# Side-chain requirements for a nanobody against a Pseudoalteromonas HPt domain

A helical surface that mixes hydrocarbon side chains with serines and carboxylates sets a binder two tasks: covering the nonpolar groups, and leaving the polar ones either solvated or hydrogen-bonded. Such a site, on an HPt domain-containing protein from Pseudoalteromonas, was the target of the nanobody examined here. All structures and changes in binding were predicted by computation, and none was checked by experiment.

Target sequence: MFNPNTIQQLKDDVGVDVLTQLMQVFLTESTKLVEQLTAKSVQQSEIERLAHSLKSCARSYGADQLADIAADIENAAKSSPELAIIESKISLLSEVHKKTLNSLPKLN

Starting nanobody sequence: EVQLVESGGGLVQPGGSLRLSCAASGFSLSNHWTSWVRQAPGKGLEWIGTIASSGRLFYNPSLKSLVTISRDNSKNTLYLQMNSLRAEDTATYYCAAPAANNPGFGLHLLAYWGQGTTVTVSS

This is the structural model for those sequences.
Amino acid sequence: MFNPNTIQQLKDDVGVDVLTQLMQVFLTESTKLVEQLTAKSVQQSEIERLAHSLKSCARSYGADQLADIAADIENAAKSSPELAIIESKISLLSEVHKKTLNSLPKLN
Amino acid sequence: EVQLVESGGGLVQPGGSLRLSCAASGFSLSNHWTSWVRQAPGKGLEWIGTIASSGRLFYNPSLKSLVTISRDNSKNTLYLQMNSLRAEDTATYYCAAPAANNPGFGLHLLAYWGQGTTVTVSS
Repeated sequence: MFNPNTIQQLKDDVGVDVLTQLMQVFLTESTKLVEQLTAKSVQQSEIERLAHSLKSCARSYGADQLADIAADIENAAKSSPELAIIESKISLLSEVHKKTLNSLPKLN
Repeated sequence: EVQLVESGGGLVQPGGSLRLSCAASGFSLSNHWTSWVRQAPGKGLEWIGTIASSGRLFYNPSLKSLVTISRDNSKNTLYLQMNSLRAEDTATYYCAAPAANNPGFGLHLLAYWGQGTTVTVSS
């Protein structure tokens, strides 16, 4: 679900047509980050950075549930580098991302 | 640290053209999203356009016929070419960037700002 206040602020800043293009950027960039974080080959040293990027991207576009999960992953990578703990938080990521993309606003 | 410095402003007649520059230091323009924003006297901020780290360009539709954004990665410099200027284009022009690794775009997301360069369009 997208935060309506954040979406309205973006719409006020750039207009509906540009916002529609930006939501496609969000789709592309967030998918890339989720794929990197959920990849079997993800390097543990990259998880904090990737999670930080996903959190920032999602928050900027009002995808607050996705941003909250990314923040949990980022914090786990900072304070408890044990891979099993980090993996348990990553396991929720694909489903929340899918729900988020399925709720992309149609902006008229 | 991150620094943005605009230059190239000045007085120009209606119908004239001007190219503004924004020299970036502390980060590489090829790795960050960067925007041009303006503020007319007594008015709020108006987004002009943005260049993505990839080089993809986004423009305010109301200004798209007026402006062209480009960058020179070897000089780490962003440009704003403005043509067919009108008195209503009188403003302070800023380059700005979000916090690192954020493809953010809205005015509220811009964390680093230059001091601005003033453009006056007057006969």

Residues were numbered sequentially along each chain, without an antibody numbering scheme. At the start, binder W33 (CDR1), F58 (CDR2) and the framework residues W47 and P61 covered a patch formed by target V14, V18, L22 and V25, while CDR3 supplied the remaining contacts. Each trial mutated the best nanobody so far, termed the reference, and was compared with it.

## 1. S53D and F105P

Binder S53, in CDR2, had no stable target contact, whereas F105, in CDR3, lay against target V14 and L22. With S53D and F105P, predicted affinity was raised relative to the starting reference, and both mutations were kept.

D53 also made no lasting contact, P105 retained both nonpolar partners, and the backbone of binder P103 gained a hydrogen bond to target Y61. Proline may have restrained the loop in a useful shape, although neither mutation was tested alone.

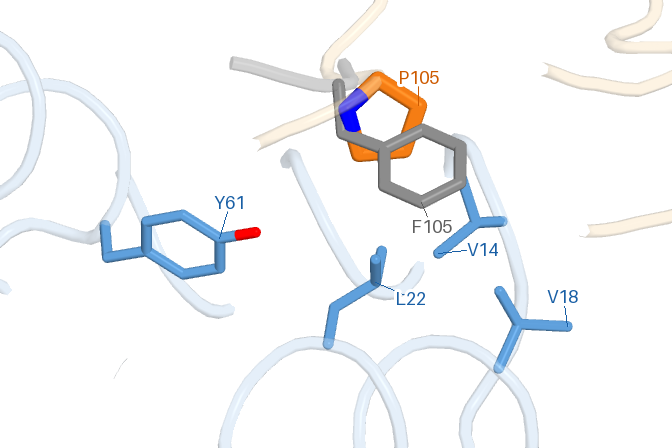
F105P with target V14, V18, L22 and Y61, showing the old side chain in gray, the new in orange and target residues in blue. Only one of the repeated predictions is pictured each time, with dashes for its possible hydrogen bonds; the text follows the consensus of the predictions, so the two can differ.

## 2. F58W and P103H

Binder F58 rested on target V18 and L22, while P103, in CDR3, contacted target C57 and bonded to Y61. F58W and P103H left the modelled hold on the target about as it was, and the reference stood.

The larger W58 additionally reached target Q21 and V25, hydrogen-bonding to Q21. However, H103 only grazed target E29, S60 and Y61, and binder N102 lost its hydrogen bond to target S60. Gains in one loop may have offset losses in the other.

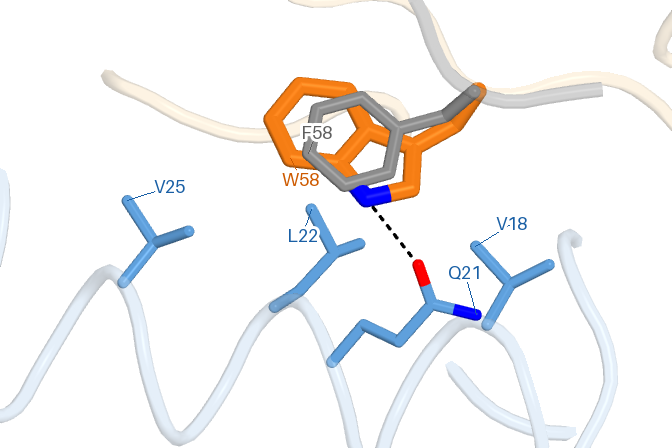
F58W with target V18, Q21, L22 and V25.

## 3. R56F and H108Y

Binder R56, in CDR2, lightly touched target Q21 and V25, and H108, in CDR3, sat against target Q9 and L10. Together, R56F and H108Y were predicted to be a large setback and were discarded.

The variant could not be placed reliably on the target, so its contacts were unknown. Either the lost charge at position 56 or the larger ring at 108 could have been responsible.

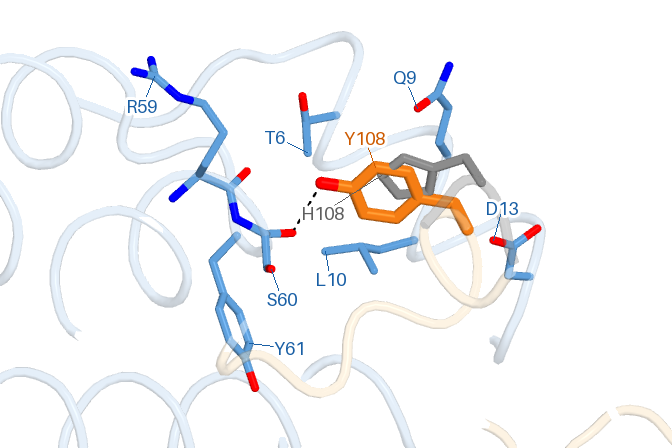
H108Y with target T6, Q9, L10, D13, R59, S60 and Y61.

## 4. N102L and L109I

In CDR3, N102 contacted target S56 and hydrogen-bonded to target S60, which binder L109 also touched. After N102L and L109I, the computed interaction was essentially undisturbed, and neither was adopted.

L102 still lay against target S56 and I109 against S60, but the hydrogen bond was gone. That bond may have been worth little, or nonpolar contact may have compensated for it.

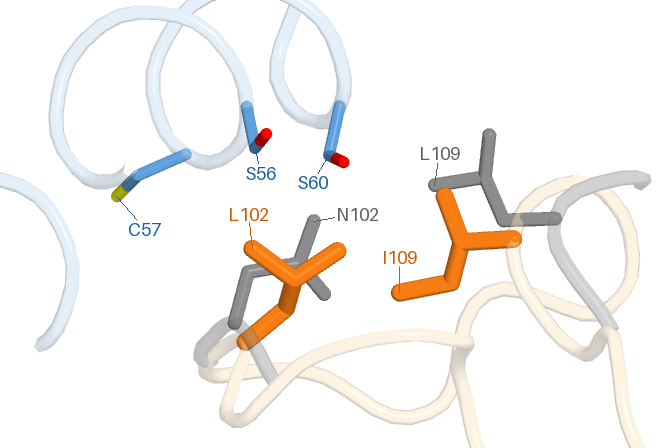
N102L and L109I with target S56, C57 and S60.

## 5. F58M and H108L

F58M removed the binder ring lying on target V18 and L22, and H108L removed the one on target Q9 and L10. With these mutations, the modelled complex seemed far more loosely bound, and the reference was retained.

No dependable binding geometry emerged. A flat ring may have mattered at either position, but the two effects could not be separated.

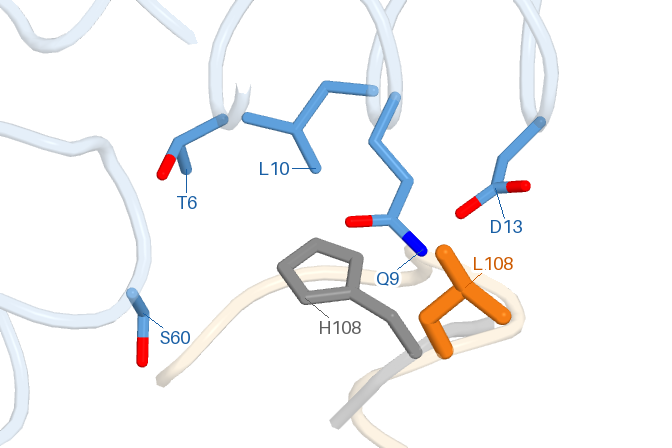
H108L, overlaid on the reference pose, with target T6, Q9, L10, D13 and S60.

## 6. R56I and L107K

Binder R56 skirted target Q21 and V25, while L107, in CDR3, lay against target D13 and hydrogen-bonded to it through the backbone. Relative to the reference, R56I and L107K greatly lowered predicted affinity and were dropped.

Lysine can pair with aspartate, but there was no trustworthy structure in which to look for such a pair. As in trial 3, the loss accompanied removal of the arginine.

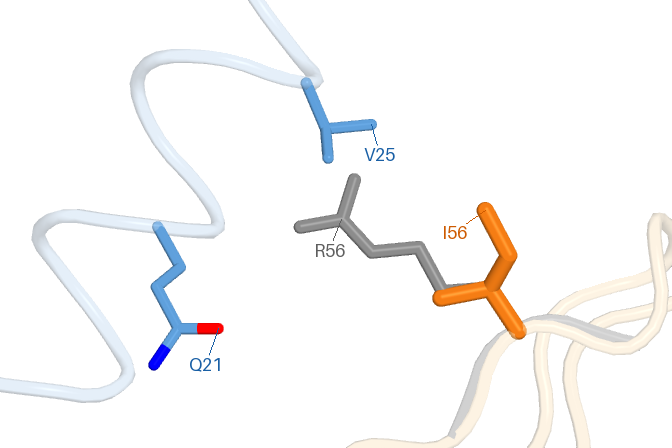
R56I, overlaid on the reference pose, with target Q21 and V25.

## 7. A100P

Binder A100, in CDR3, made only marginal contact with target S56. A100P left the predicted hold looser than that of the reference, which remained in place.

P100 had no persistent target contact, and the hydrogen bond from binder N102 to target S60 disappeared. Because proline restricts backbone rotation, it may have shifted the neighbouring stretch of loop.

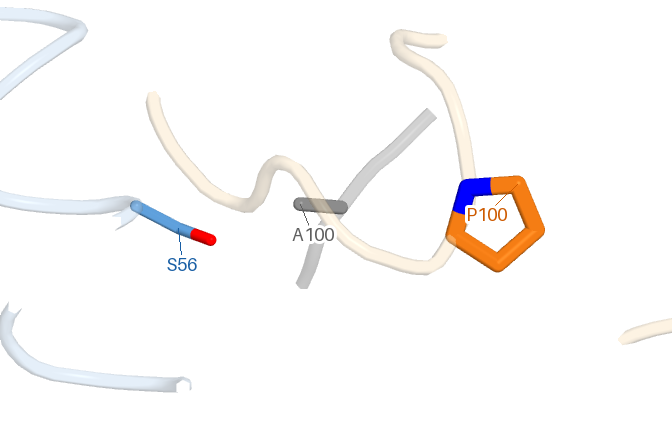
A100P with target S56.

## 8. F58Y and A100L

F58Y added a hydroxyl to the binder ring on target V18 and L22, and A100L enlarged the residue that brushed target S56. By prediction, the pair was a severe setback, and it was not kept.

The placement of this variant was too uncertain to explain the result. Burial of a hydroxyl among nonpolar groups and crowding by leucine were both possible causes.

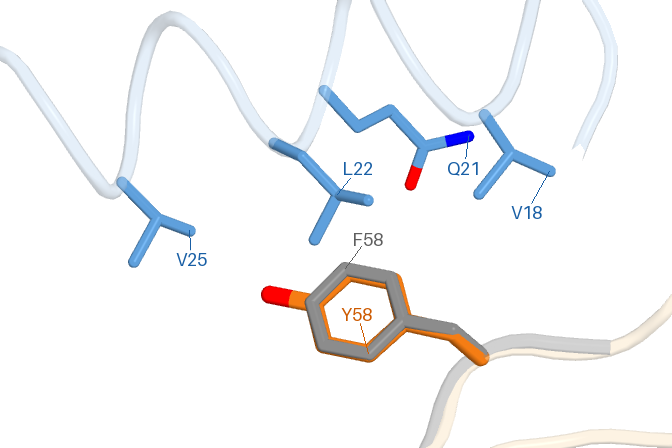
F58Y, overlaid on the reference pose, with target V18, Q21, L22 and V25.

## 9. A100P and G104F

Binder A100 and G104, both in CDR3, lay just within reach of target S56 and Y61, respectively. Owing to A100P and G104F, the computed interaction was reinforced, and this variant became the reference.

P100 had no stable partner. F104 took over target V14 and L22 from binder P105, and its backbone replaced that of P103 in bonding to target Y61. Since A100P alone had been unfavorable, the gain pointed to G104F, whose ring probably covered the nonpolar patch better than proline had. Whether P100 helped in this setting was not tested.

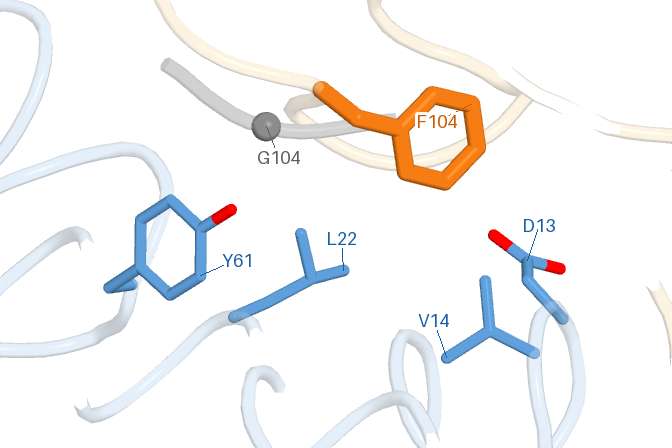
G104F with target D13, V14, L22 and Y61.

## 10. P103Y

In the new reference, binder P103 only skimmed target C57 and Y61. With P103Y, the modelled complex seemed more tightly bound, and the mutation was carried forward.

Y103 settled against target V25, F26, E29, C57 and Y61. Its broad ring probably filled a largely nonpolar, partly aromatic surface that proline had left uncovered. The smaller, more polar histidine had not done so in trial 2, although the surrounding loop was then different.

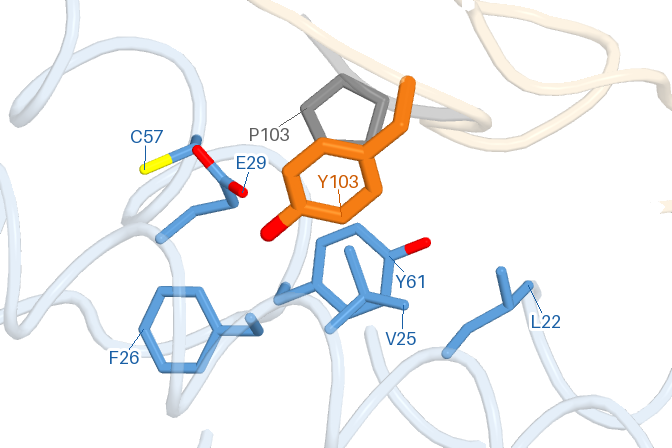
P103Y with target L22, V25, F26, E29, C57 and Y61.

## 11. N101G and L107I

In CDR3, N101 hydrogen-bonded to target S53, and L107 engaged target D13. After N101G and L107I, predicted affinity was neither appreciably raised nor lowered, so the reference was unchanged.

G101 lost the hydrogen bond and merely brushed target S53 and C57, suggesting that this bond contributed little. I107 preserved both the packing and the backbone bond to target D13, as suited a conservative exchange.

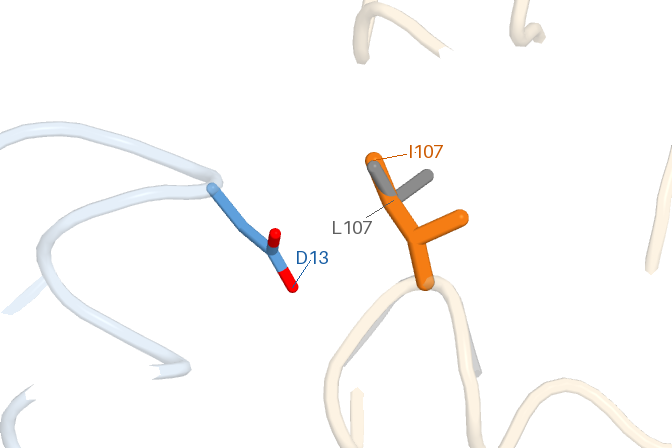
L107I with target D13.

## 12. R56H and G106L

Binder R56 by now hydrogen-bonded to target Q21, while G106, in CDR3, lightly touched target L10 and D13. R56H and G106L left the computed hold much looser, and both were rejected.

The variant had no well-defined position on the target. Histidine lacks the reach and usually the charge of arginine, and leucine might not have fitted where glycine did, but neither explanation was isolated.

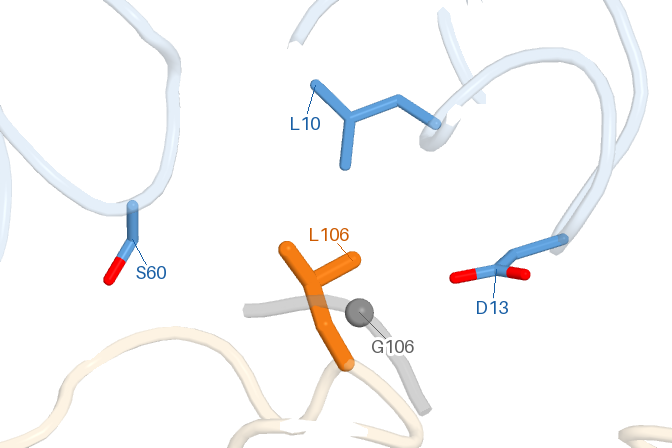
G106L with target L10, D13 and S60.

## 13. R56T and Y103P

R56T shortened the binder residue bonded to target Q21, and Y103P removed the ring lying on target V25, F26, E29, C57 and Y61. The combination was a major predicted setback, and the reference stood.

T56 made no sustained contact, and P103 rested only on target S60 and Y61. Both losses probably contributed, given the advantage of tyrosine in trial 10.

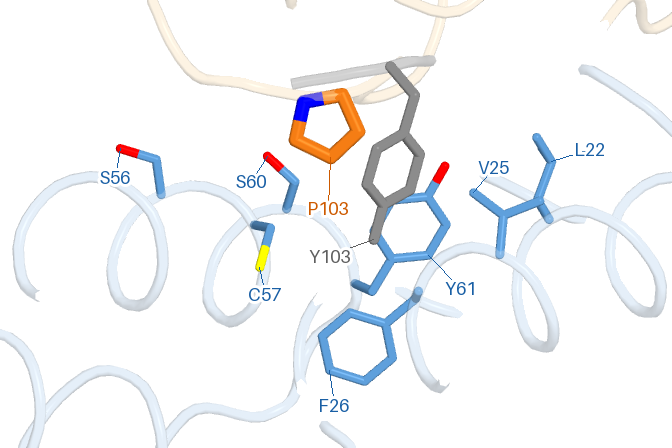
Y103P with target L22, V25, F26, S56, C57, S60 and Y61.

## 14. R56S

R56S changed only the binder arginine that hydrogen-bonded to target Q21. Due to this mutation, the modelled interaction was strongly undermined, and arginine was retained.

The serine formed no stable target contact, and target V18 now lay against binder P61 instead of F58. This trial isolated position 56, where a long, charged donor may have both reached Q21 and steadied the adjacent packing. These modest contact changes did not fully explain so large a loss.

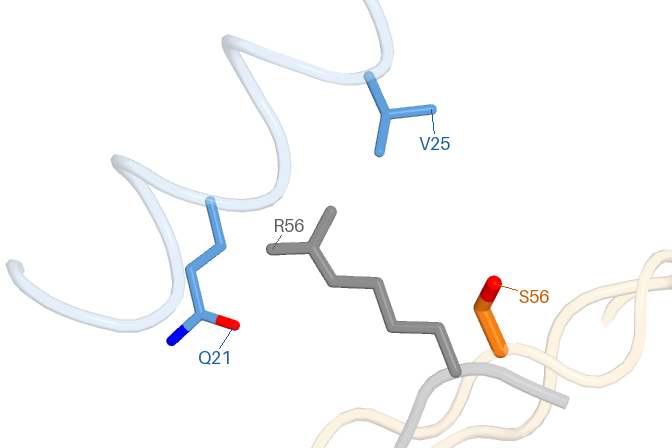
R56S with target Q21 and V25.

## 15. L107I and L109H

Binder L107 engaged target D13, whereas L109 now scarcely reached target S60. With L107I and L109H, the predicted complex seemed about as tightly bound as the reference, and neither was taken up.

I107 again kept its contacts, and H109 had no steady partner. Binder N101 gained packing against target S53, while N102 lost a hydrogen bond to target S56. Position 109 thus appeared peripheral.

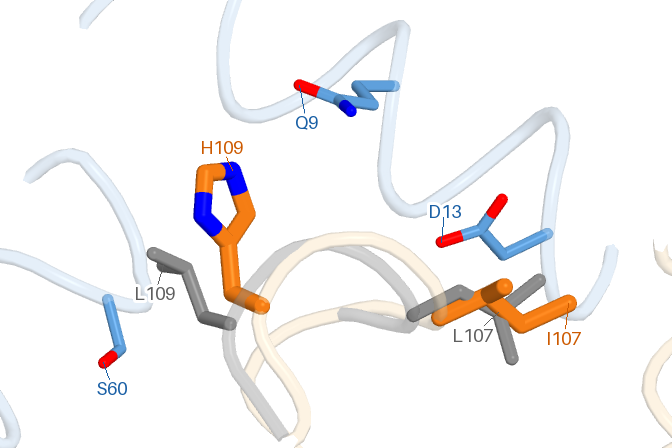
L107I and L109H with target Q9, D13 and S60.

## 16. R56T and A99D

Binder R56 bonded to target Q21, and A99, in CDR3, had no regular target contact. Relative to the reference, R56T and A99D sharply lowered predicted affinity and were discarded.

No reliable arrangement of the complex was obtained. Judging from trial 14, loss of the arginine could have sufficed, leaving the effect of the added carboxylate unresolved.

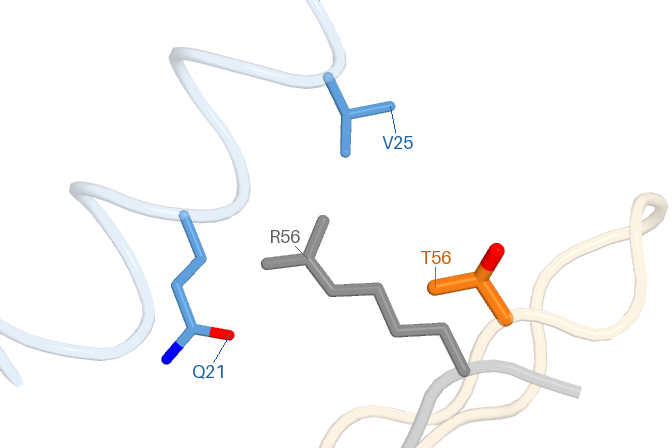
R56T with target Q21 and V25.

## The resulting design and the preferences of the site

The best design was that of trial 10, carrying S53D, A100P, P103Y, G104F and F105P. It was predicted to bind far better than the starting nanobody, although its interface was modelled with only moderate confidence.

Final nanobody sequence: EVQLVESGGGLVQPGGSLRLSCAASGFSLSNHWTSWVRQAPGKGLEWIGTIADSGRLFYNPSLKSLVTISRDNSKNTLYLQMNSLRAEDTATYYCAAPAPNNYFPGLHLLAYWGQGTTVTVSS

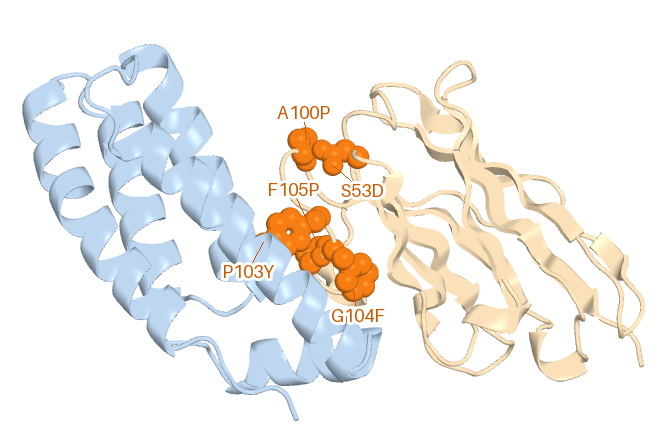
The whole final complex, with the target in pale blue, the binder in pale orange and side chains that differ from the start as orange spheres.

The predictions favored aromatic coverage of the nonpolar helical surface. In CDR3, this meant phenylalanine at 104 against target V14 and L22, and tyrosine at 103 against target V25, F26, E29, C57 and Y61. Binder W33, W47 and F58 completed the cover, although the two tryptophans were never varied.

Among polar contacts, the predictions most clearly favored arginine at binder position 56, facing target Q21. Every variant lacking it fared far worse, though only R56S tested it alone. Backbone hydrogen bonds joined binder F104 to target Y61 and binder L107 to target D13, with leucine or isoleucine acceptable at 107. Binder positions 101, 102 and 109, near the target serines, tolerated the paired substitutions tried.

The predictions argued against replacing binder R56, returning Y103 to proline, or introducing P100 without F104. Methionine or tyrosine at 58, replacement of H108, aspartate at 99, leucine at 100 or 106, and lysine at 107 also warranted caution, but each was disfavored only alongside another mutation.